The target was a bacterial CBS domain-containing protein. Its binding site combined a long loop, a stretch rich in acidic residues and a helical face bearing both charged and nonpolar side chains.

Target sequence: MSMKDTVKMALRKEPPAIGLDDSVEAAIEMLVAGCSTALVVMRGRELVGIVTASDLLHSLNRGDKPGTVTVAEVMSPCELITAKGTKSPCVQLDEDESVADALRIMEEAGTNHMLVSGAGGAVKGIAMMIDLLGQAVA

Starting 91-residue minibinder: MKVEKKRLLSKRMPNGKRVIAVLALEPADNGDSNTYTVESIKVFVSKNASSSVEEVIEAVEELVGVPVKVKRINPDGSIDVIPEEPLEVRN

In silico complex, binder last:
């Protein structure tokens, strides 16, 4: 196997999507229905963040009412504003990163998902830990 | 189940390599559920680790907007740093 496997080989290019103003309840229902652990969050056609099963769980554990709290309030947005820092884009990995490095970063970050750019710098898809694990043992 | 919050930031350095910073966040002590303090940062550099530590630290400081101090360079090439000034982020 010549695969120094890269993230590109295991991307989900059409990840399930939800709107900013949809409820936490709707997000949970969508994850359950799709057997997924993350949704990309859209404002119209613009990708603005990601919401994970862990985000939704955290919302429930802190006492949020899932029918009234929105995805916008619990998601990881594409932009993170610090006092004097650079805005961080949604992209977390380049598609040519190795599967091994991506899994190491996922473990450190405590995330099962990372947004991935293609050659043009735009979001190409989502790398999910389970898909990368499948690639690692192939 | 761990309740600690992490946030991943990244930027591309002038040499084309990506710096990936994993921020360990704690809720701010001010009642605002959308504000977090940054306790620590673990830094990864994308493949080809020819970048100097100084170049990586400069990129991290630009990314987070405060000076950082190296605490440890890990065997896997990642770097543990801490903010030298209080650092808050909003979600």
């Amino acid at each position: 196997m010549s695969m120094k496997d890269t993230v590109k080989m295991a991307l989900r290019k059409e990840p399930p999507a939800i709107g900013l103003d949809d409820s936490v309840e709707a997000a949970i229902e969508m994850l359950v229905a799709g057997c997924s652990t993350a949704l990309v969050v859209m404002r119209g056609r613009e990708l603005v963040g990601i919401v994970t099963a862990s985000d939704l769980l955290h919302s429930l554990n802190r006492g949020d009412k899932p029918g009234t709290v929105t995805v916008a309030e619990v998601m990881s947005p594409c932009e993170l504003i610090t006092a004097k820092g650079t805005k961080s884009p949604c992209v977390q990995l380049d598609e040519d990163e190795s599967v091994a490095d991506a899994l190491r970063i996922m473990e450190e970050a405590g995330t099962n998902h990372m947004l991935v750019s293609g050659a043009g710098g735009a979001v190409k898809g989502i790398a999910m830990m389970i898909d990368l694990l499948g690639q690692a043992v192939a | 189940m761990k309740v600690e919050k992490k946030r991943l930031l990244s930027k591309r350095m002038p040499n084309g390599k990506r710096v990936i910073a994993v921020l360990a966040l704690e809720p701010a002590d001010n009642g605002d559920s959308n504000t977090y303090t940054v306790e620590s940062i673990k830094v990864f550099v994308s493949k080809n680790a020819s970048s100097s530590v100084e170049e990586v630290i400069e990129a991290v400081e630009e990314l987070v907007g405060v000076p950082v101090k190296v605490k440890r360079i890990n065997p896997d090439g990642s770097i543990d740093v801490i903010p030298e000034e209080p650092l808050e982020v909003r979600n």

The structures were models, and all effects on binding were estimated from them without experimental testing.

Initially, binder Arg7, Leu9 and Val89 lay against target Leu80 in the loop, while binder Ile20, Val22 and Phe44 covered the helix around target Ile105. Binder Lys6, Arg18 and Asp76 formed salt bridges with target Glu108, Asp94 and Arg104, respectively. Each round mutated the binder and was compared with the best design so far.

## Round 1

Changing methionine 1 to phenylalanine, isoleucine 20 to leucine and serine 46 to arginine lowered predicted affinity. On the second strand, Leu20 kept target Ile105 and reached Gln92, while loop residue Arg46 settled against target Glu97. Position 1 stayed unengaged. Binder Phe44 lost its contact with target Ile105, a cost that may have outweighed these additions. The starting design was kept.

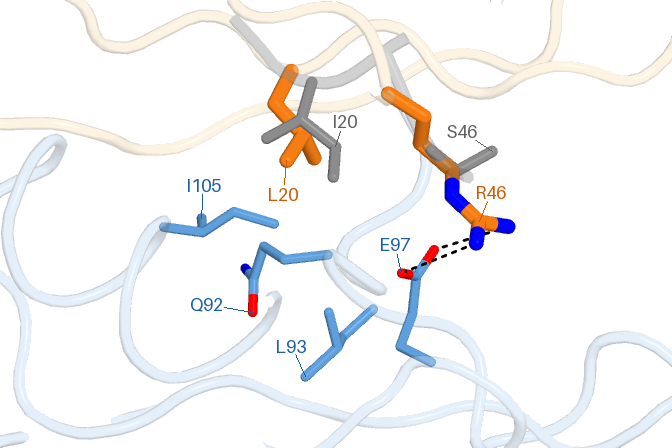
Isoleucine 20 to leucine and serine 46 to arginine near target Gln92, Glu97 and Ile105, with old side chains gray, new ones orange and target residues blue. Dashes in these pictures mark polar contacts in a single prediction; the text goes by what most predictions agree on, which may be fewer bonds.

## Round 2

Aspartate 76 to proline, glutamate 88 to asparagine and arginine 90 to phenylalanine left computed binding about level. Pro76 gave up the salt bridge to target Arg104, and Asn88 only skimmed the target loop. Phe90, on the sixth strand, gained a backbone hydrogen bond with target Ile81 and packed against Ile81 and Thr82. Gains and losses may have canceled, and the mutations were set aside.

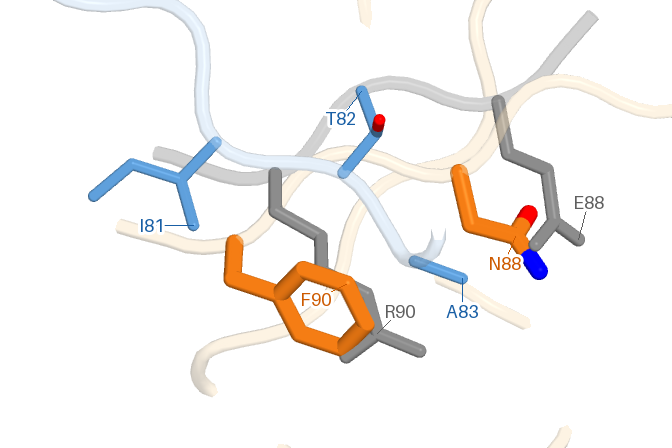
Arginine 90 to phenylalanine and glutamate 88 to asparagine beside target Ile81, Thr82 and Ala83.

## Round 3

With glutamate 4 to isoleucine, leucine 9 to threonine and leucine 63 to phenylalanine, computed binding went up. On the first strand, Thr9 replaced packing against target Leu80 and Ser88 with a hydrogen bond to Ser88, plausibly a good use of a small hydroxyl side chain. Helical Phe63 grazed target Leu80 and Thr86, and Ile4 had no lasting contact. Binder Arg7 also gained a bond to the backbone of target Glu79. All three mutations were carried forward, their separate contributions unresolved.

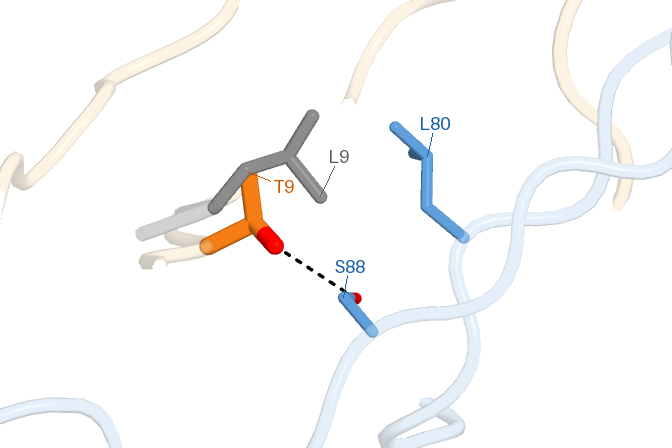
Leucine 9 to threonine beside target Leu80 and Ser88.

## Round 4

Lysine 47 to serine and glutamate 88 to isoleucine made little difference to predicted affinity. Loop residue 47 remained peripheral, brushing target Glu97 and now Asp101. Ile88 formed a backbone hydrogen bond with target Ala83, apparently too little to change the result. The round 3 design was retained.

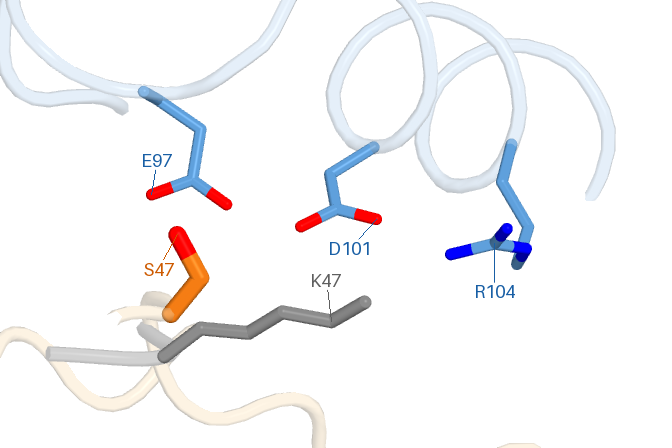
Lysine 47 to serine near target Glu97, Asp101 and Arg104.

## Round 5

The combination of arginine 18 to alanine, valine 22 to alanine and aspartate 76 to serine was computed to be unfavorable. Ala18 lost the salt bridge to target Asp94 and the packing around it, and Ala22 kept target Ala109 but lost Glu108. Ser76 exchanged the bridge to target Arg104 for a hydrogen bond to Glu108. The binder shifted and its Lys6 disengaged, suggesting that the larger side chains had helped hold it in place. The mutations were dropped.

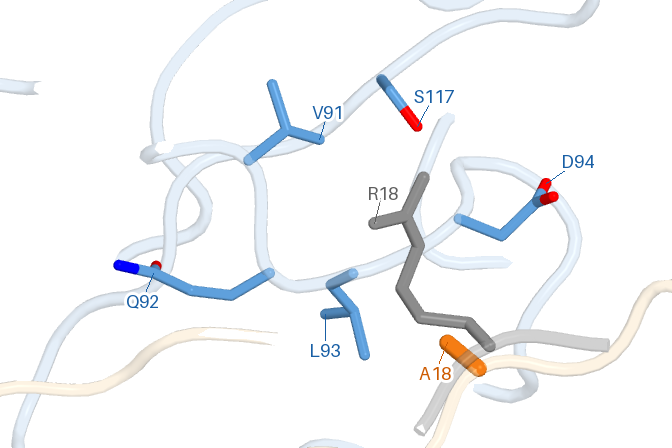
Arginine 18 to alanine near target Val91, Leu93 and Asp94.

## Round 6

A variant with lysine 6 to asparagine and arginine 7 to threonine was expected to be a weaker binder. Asn6 lost both the salt bridge and the hydrogen bond to target Glu108. Thr7 still bonded to the backbone of target Pro77 but no longer reached Glu79 or Leu80. The binder moved, bringing its Asp76 away from target Arg104 and near the like-charged Glu108. These shorter, neutral residues probably anchored the first strand less well and were not kept.

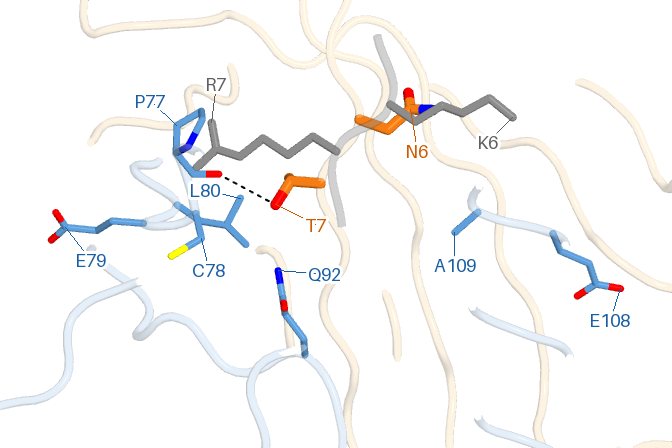
Lysine 6 to asparagine and arginine 7 to threonine near target Pro77, Glu79, Leu80 and Glu108.

## Round 7

Predicted affinity was much lower after mutation of lysine 6 to glutamine and phenylalanine 44 to glutamate. The binder could not be placed reliably, so its new contacts were unknown. Phe44, on the third strand, had covered target Arg104, Ile105 and Glu108. A carboxylate there would probably suit neither nonpolar Ile105 nor acidic Glu108, and Gln6 removed a countercharge to the latter. The pair was discarded.

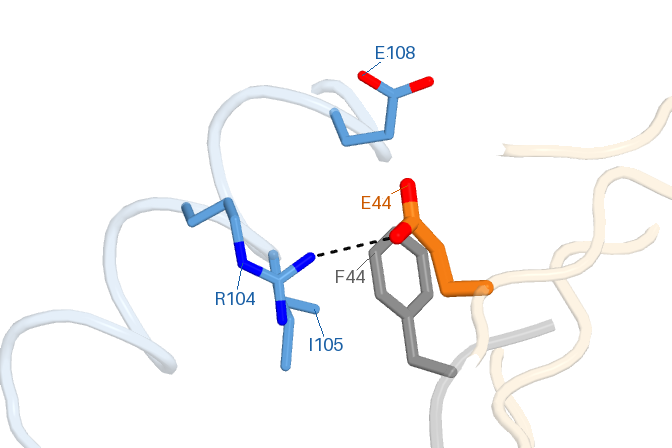
Phenylalanine 44 to glutamate with target Arg104, Ile105 and Glu108.

## Round 8

Computed binding went down with arginine 18 to histidine, serine 33 to asparagine and phenylalanine 44 to methionine. His18 hydrogen-bonded to target Asp94 but lacked the salt bridge and the packing against Val91 and Leu93. Met44 preserved the contacts of phenylalanine, and Asn33 stayed clear of the target. Losing the long, charged arginine was therefore the likeliest cause, and the round 3 design stood.

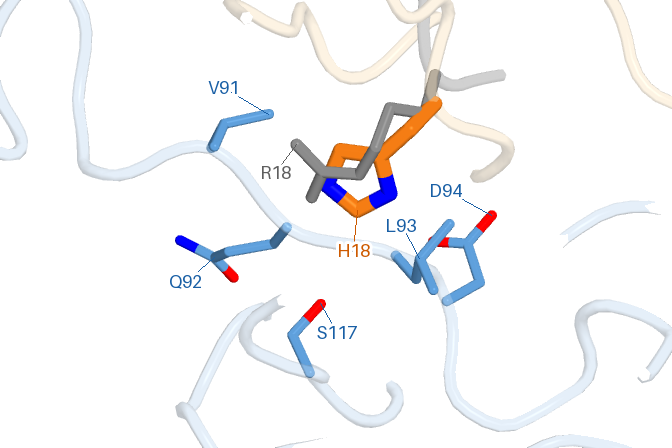
Arginine 18 to histidine near target Val91, Leu93 and Asp94.

## Round 9

Lysine 11 to alanine, isoleucine 20 to tyrosine and valine 45 to proline gave a higher predicted affinity. Whereas Ile20 had touched only target Ile105, Tyr20 also packed against Leu93 and Glu97 and hydrogen-bonded to Glu97 and the Asp94 backbone. A ring tipped with a hydroxyl appeared well matched to this boundary between nonpolar and acidic surface. Ala11 and Pro45 made no persistent contacts, though they could have altered the binder's shape. This became the best design so far.

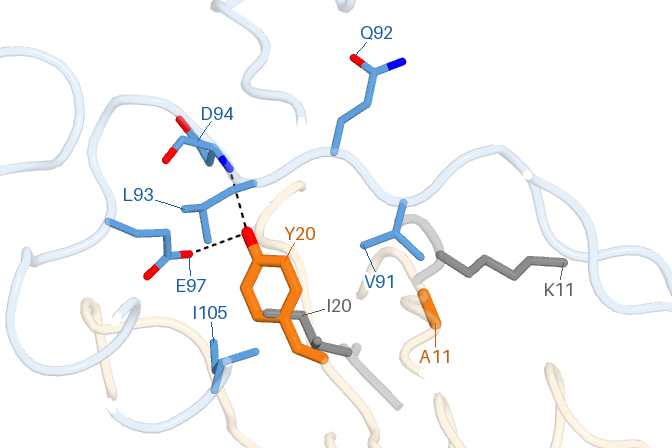
Isoleucine 20 to tyrosine and lysine 11 to alanine, with target Leu93, Asp94, Glu97 and Ile105.

## Round 10

Lysine 47 to serine and glutamate 88 to isoleucine, applied to this new background, raised computed binding. Unlike in round 4, residue 47 already lay against target Glu97 and Ser98. Serine kept the backbone bond to Glu97, added hydrogen bonds to Glu97 and the Ser98 backbone, and packed against Asp101. Ile88 merely preserved a backbone bond to target Ala83, and binder Thr9 lost its bond to target Ser88. The closer approach of the binder's loop probably let a short hydroxyl side chain contribute. Both mutations were adopted.

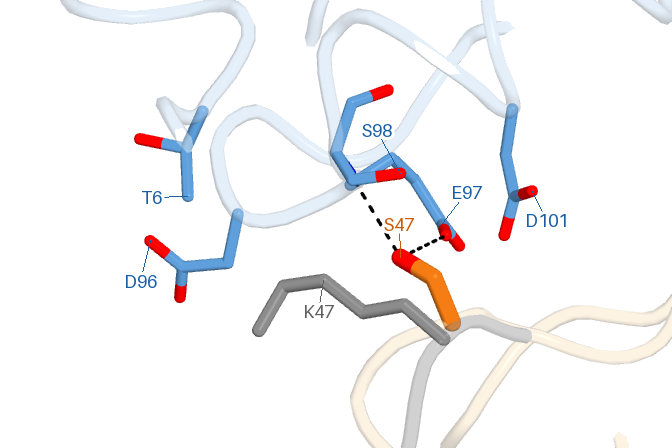
Lysine 47 to serine beside target Glu97, Ser98 and Asp101.

## Round 11

Together, leucine 25 to glutamate, valine 64 to leucine and leucine 87 to aspartate were computed to be unfavorable. Position 25 never engaged the target, and the other two lost only faint contacts around target Thr82 and Ala83. Binder Arg7 and Arg18 lost hydrogen bonds while Lys6 and Ser47 gained some, so the contacts offered no clear explanation. The round 10 design was kept.

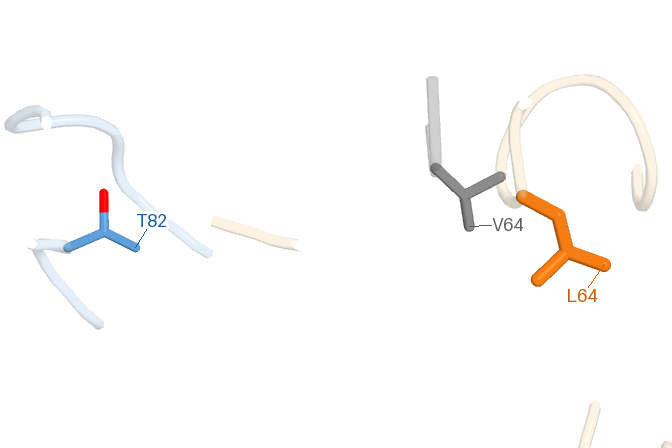
Valine 64 to leucine near target Thr82.

## Round 12

Predicted affinity fell with leucine 8 to tyrosine, asparagine 48 to lysine and valine 89 to threonine. Leu8 had filled a nonpolar patch of target Val91, Ile105, Ala109 and Met114; tyrosine reached Thr111 but left Ile105. Thr89 traded packing on target Thr82 for a bond to the Ile81 backbone, and Lys48 kept the bond to the target Asp96 backbone. Poorer nonpolar fit may have been responsible, and none was retained.

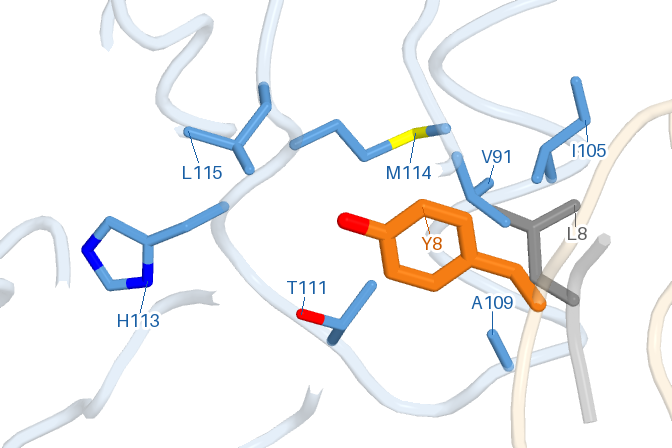
Leucine 8 to tyrosine among target Val91, Ile105, Ala109, Thr111 and Met114.

## Round 13

Arginine 7 to tyrosine, threonine 9 to alanine and tyrosine 20 to tryptophan produced what was expected to be a weaker binder. Tyr7 gained target Ser88 but lost the bond to the Glu79 backbone, and Ala9 no longer packed on target Leu80. Trp20 covered more surface and bonded to the target Gln92 backbone, but forfeited the hydrogen bonds to Asp94 and Glu97. Extra bulk apparently did not replace those polar contacts, and the set was dropped.

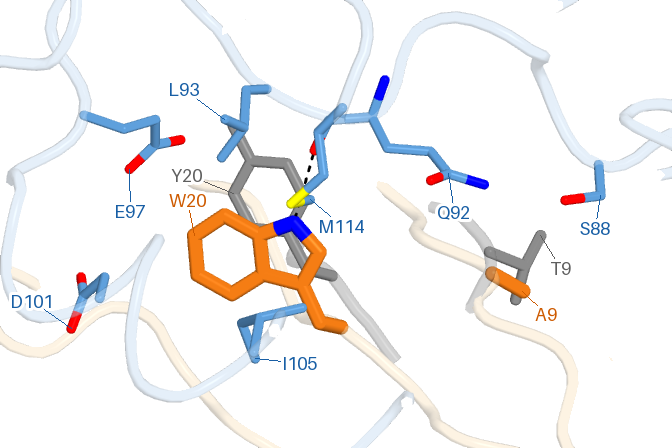
Tyrosine 20 to tryptophan and threonine 9 to alanine, with target Ser88, Gln92, Glu97 and Ile105.

## Round 14

Computed binding went down sharply with valine 22 to isoleucine, serine 46 to aspartate and valine 89 to isoleucine. Both isoleucines kept the valines' contacts. Asp46 lost the hydrogen bond to target Glu97, as did neighboring Ser47, and binder Lys6 lost its salt bridge to target Glu108. Repulsion between Asp46 and the acidic target surface was a plausible cause. The variant was discarded.

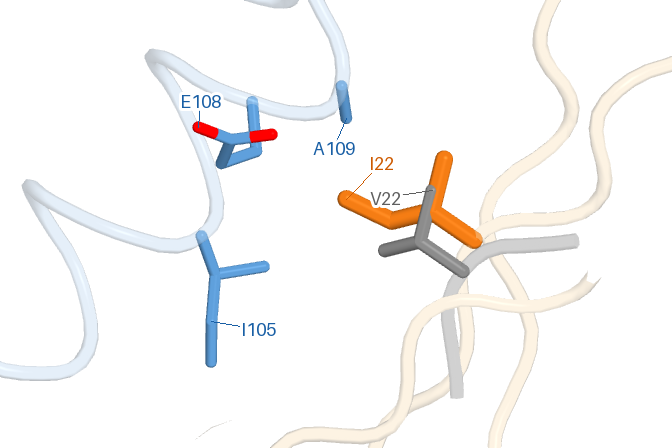
Valine 22 to isoleucine near target Ile105, Glu108 and Ala109.

## Round 15

For leucine 8 to methionine, valine 64 to leucine and aspartate 76 to leucine, predicted affinity was lower. Met8 kept target Met114 and reached Gln92 but left Val91, Ile105 and Ala109. Leu76 lost the salt bridge to target Arg104, and Leu64 remained marginal. Because that bridge was lost without net cost in round 2, poorer filling of the nonpolar patch seemed the likelier cause. None was carried forward.

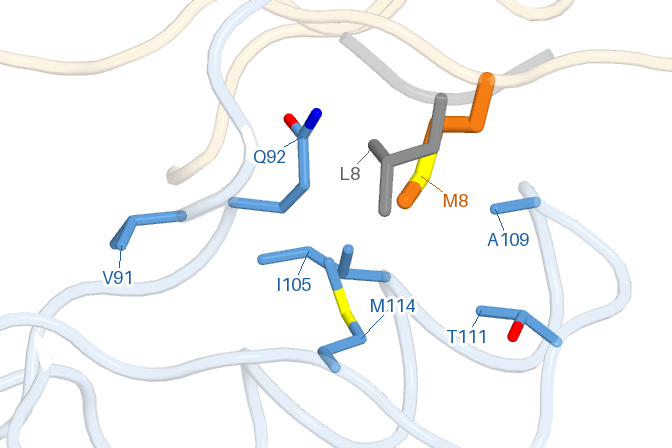
Leucine 8 to methionine near target Val91, Gln92, Ile105, Ala109 and Met114.

## Round 16

Arginine 12 to asparagine, phenylalanine 44 to methionine and serine 47 to isoleucine left computed binding essentially unchanged. Asn12 lost only a glancing contact with target Asp94, and Met44 again preserved the packing on the target helix. Ile47 bonded through its backbone to target Glu97 and Asp101 and packed on Glu97 and Ser98, perhaps offsetting the missing hydroxyl. The round 10 design remained in place.

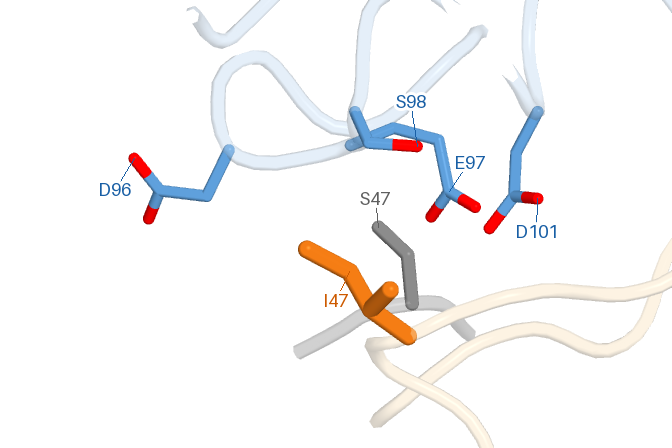
Serine 47 to isoleucine beside target Glu97, Ser98 and Asp101.

## Round 17

Arginine 7 to leucine, serine 46 to tryptophan and valine 64 to tyrosine were computed to be strongly unfavorable. Leu7 still packed on target Leu80 but lost the bonds to the backbone of Cys78 and Glu79. Trp46 exchanged the hydrogen bond to target Glu97 for packing on Asp101 and Arg104, and Tyr64 rested on target Thr82. The added packing seemingly could not compensate for the lost hydrogen bonds, and the mutations were dropped.

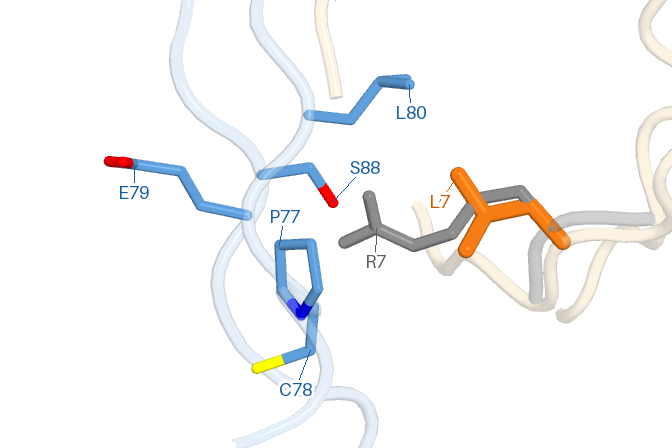
Arginine 7 to leucine beside target Cys78, Glu79 and Leu80.

## Resulting design

The round 10 design was the best overall, with a confidently modeled interface and a predicted affinity far above that of the start. It carried Ile4, Thr9, Ala11, Tyr20, Pro45, Ser47, Phe63 and Ile88.

Final sequence: MKVIKKRLTSARMPNGKRVYAVLALEPADNGDSNTYTVESIKVFPSSNASSSVEEVIEAVEEFVGVPVKVKRINPDGSIDVIPEEPLIVRN

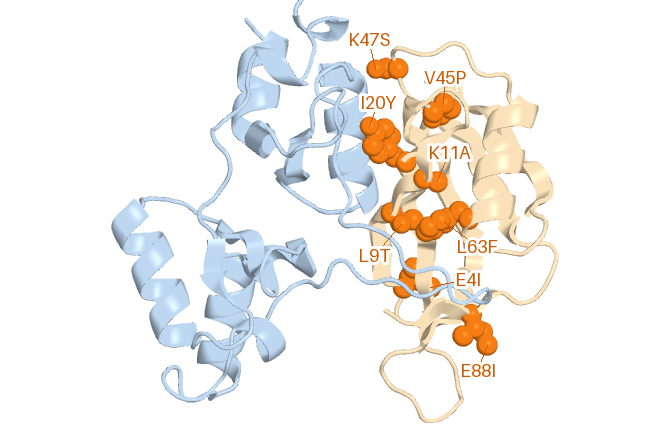
The final complex, with the target pale blue, the binder pale orange and side chains differing from the start as orange spheres.

Although mutations were only tested in groups, the predictions favored a consistent pattern. The target's nonpolar surface around Ile105 and Ala109 suited binder Leu8, Val22 and a large hydrophobic residue at 44, either phenylalanine or methionine. Long basic side chains were preferred at binder positions 6, 7 and 18, pairing respectively with target Glu108, the Cys78–Glu79 backbone and Asp94. Around target Glu97, the models favored hydroxyl groups from binder Tyr20, Ser46 and Ser47, although position 47 tolerated isoleucine. The target loop from Leu80 to Ala83 accepted packing from binder Thr9, Phe63 and Val89, with backbone bonds from positions 88 and 90. The predictions argued against shortening the basic anchors, replacing Leu8 or Tyr20, adding bulk at 46 and, especially, placing acidic residues at 44 or 46.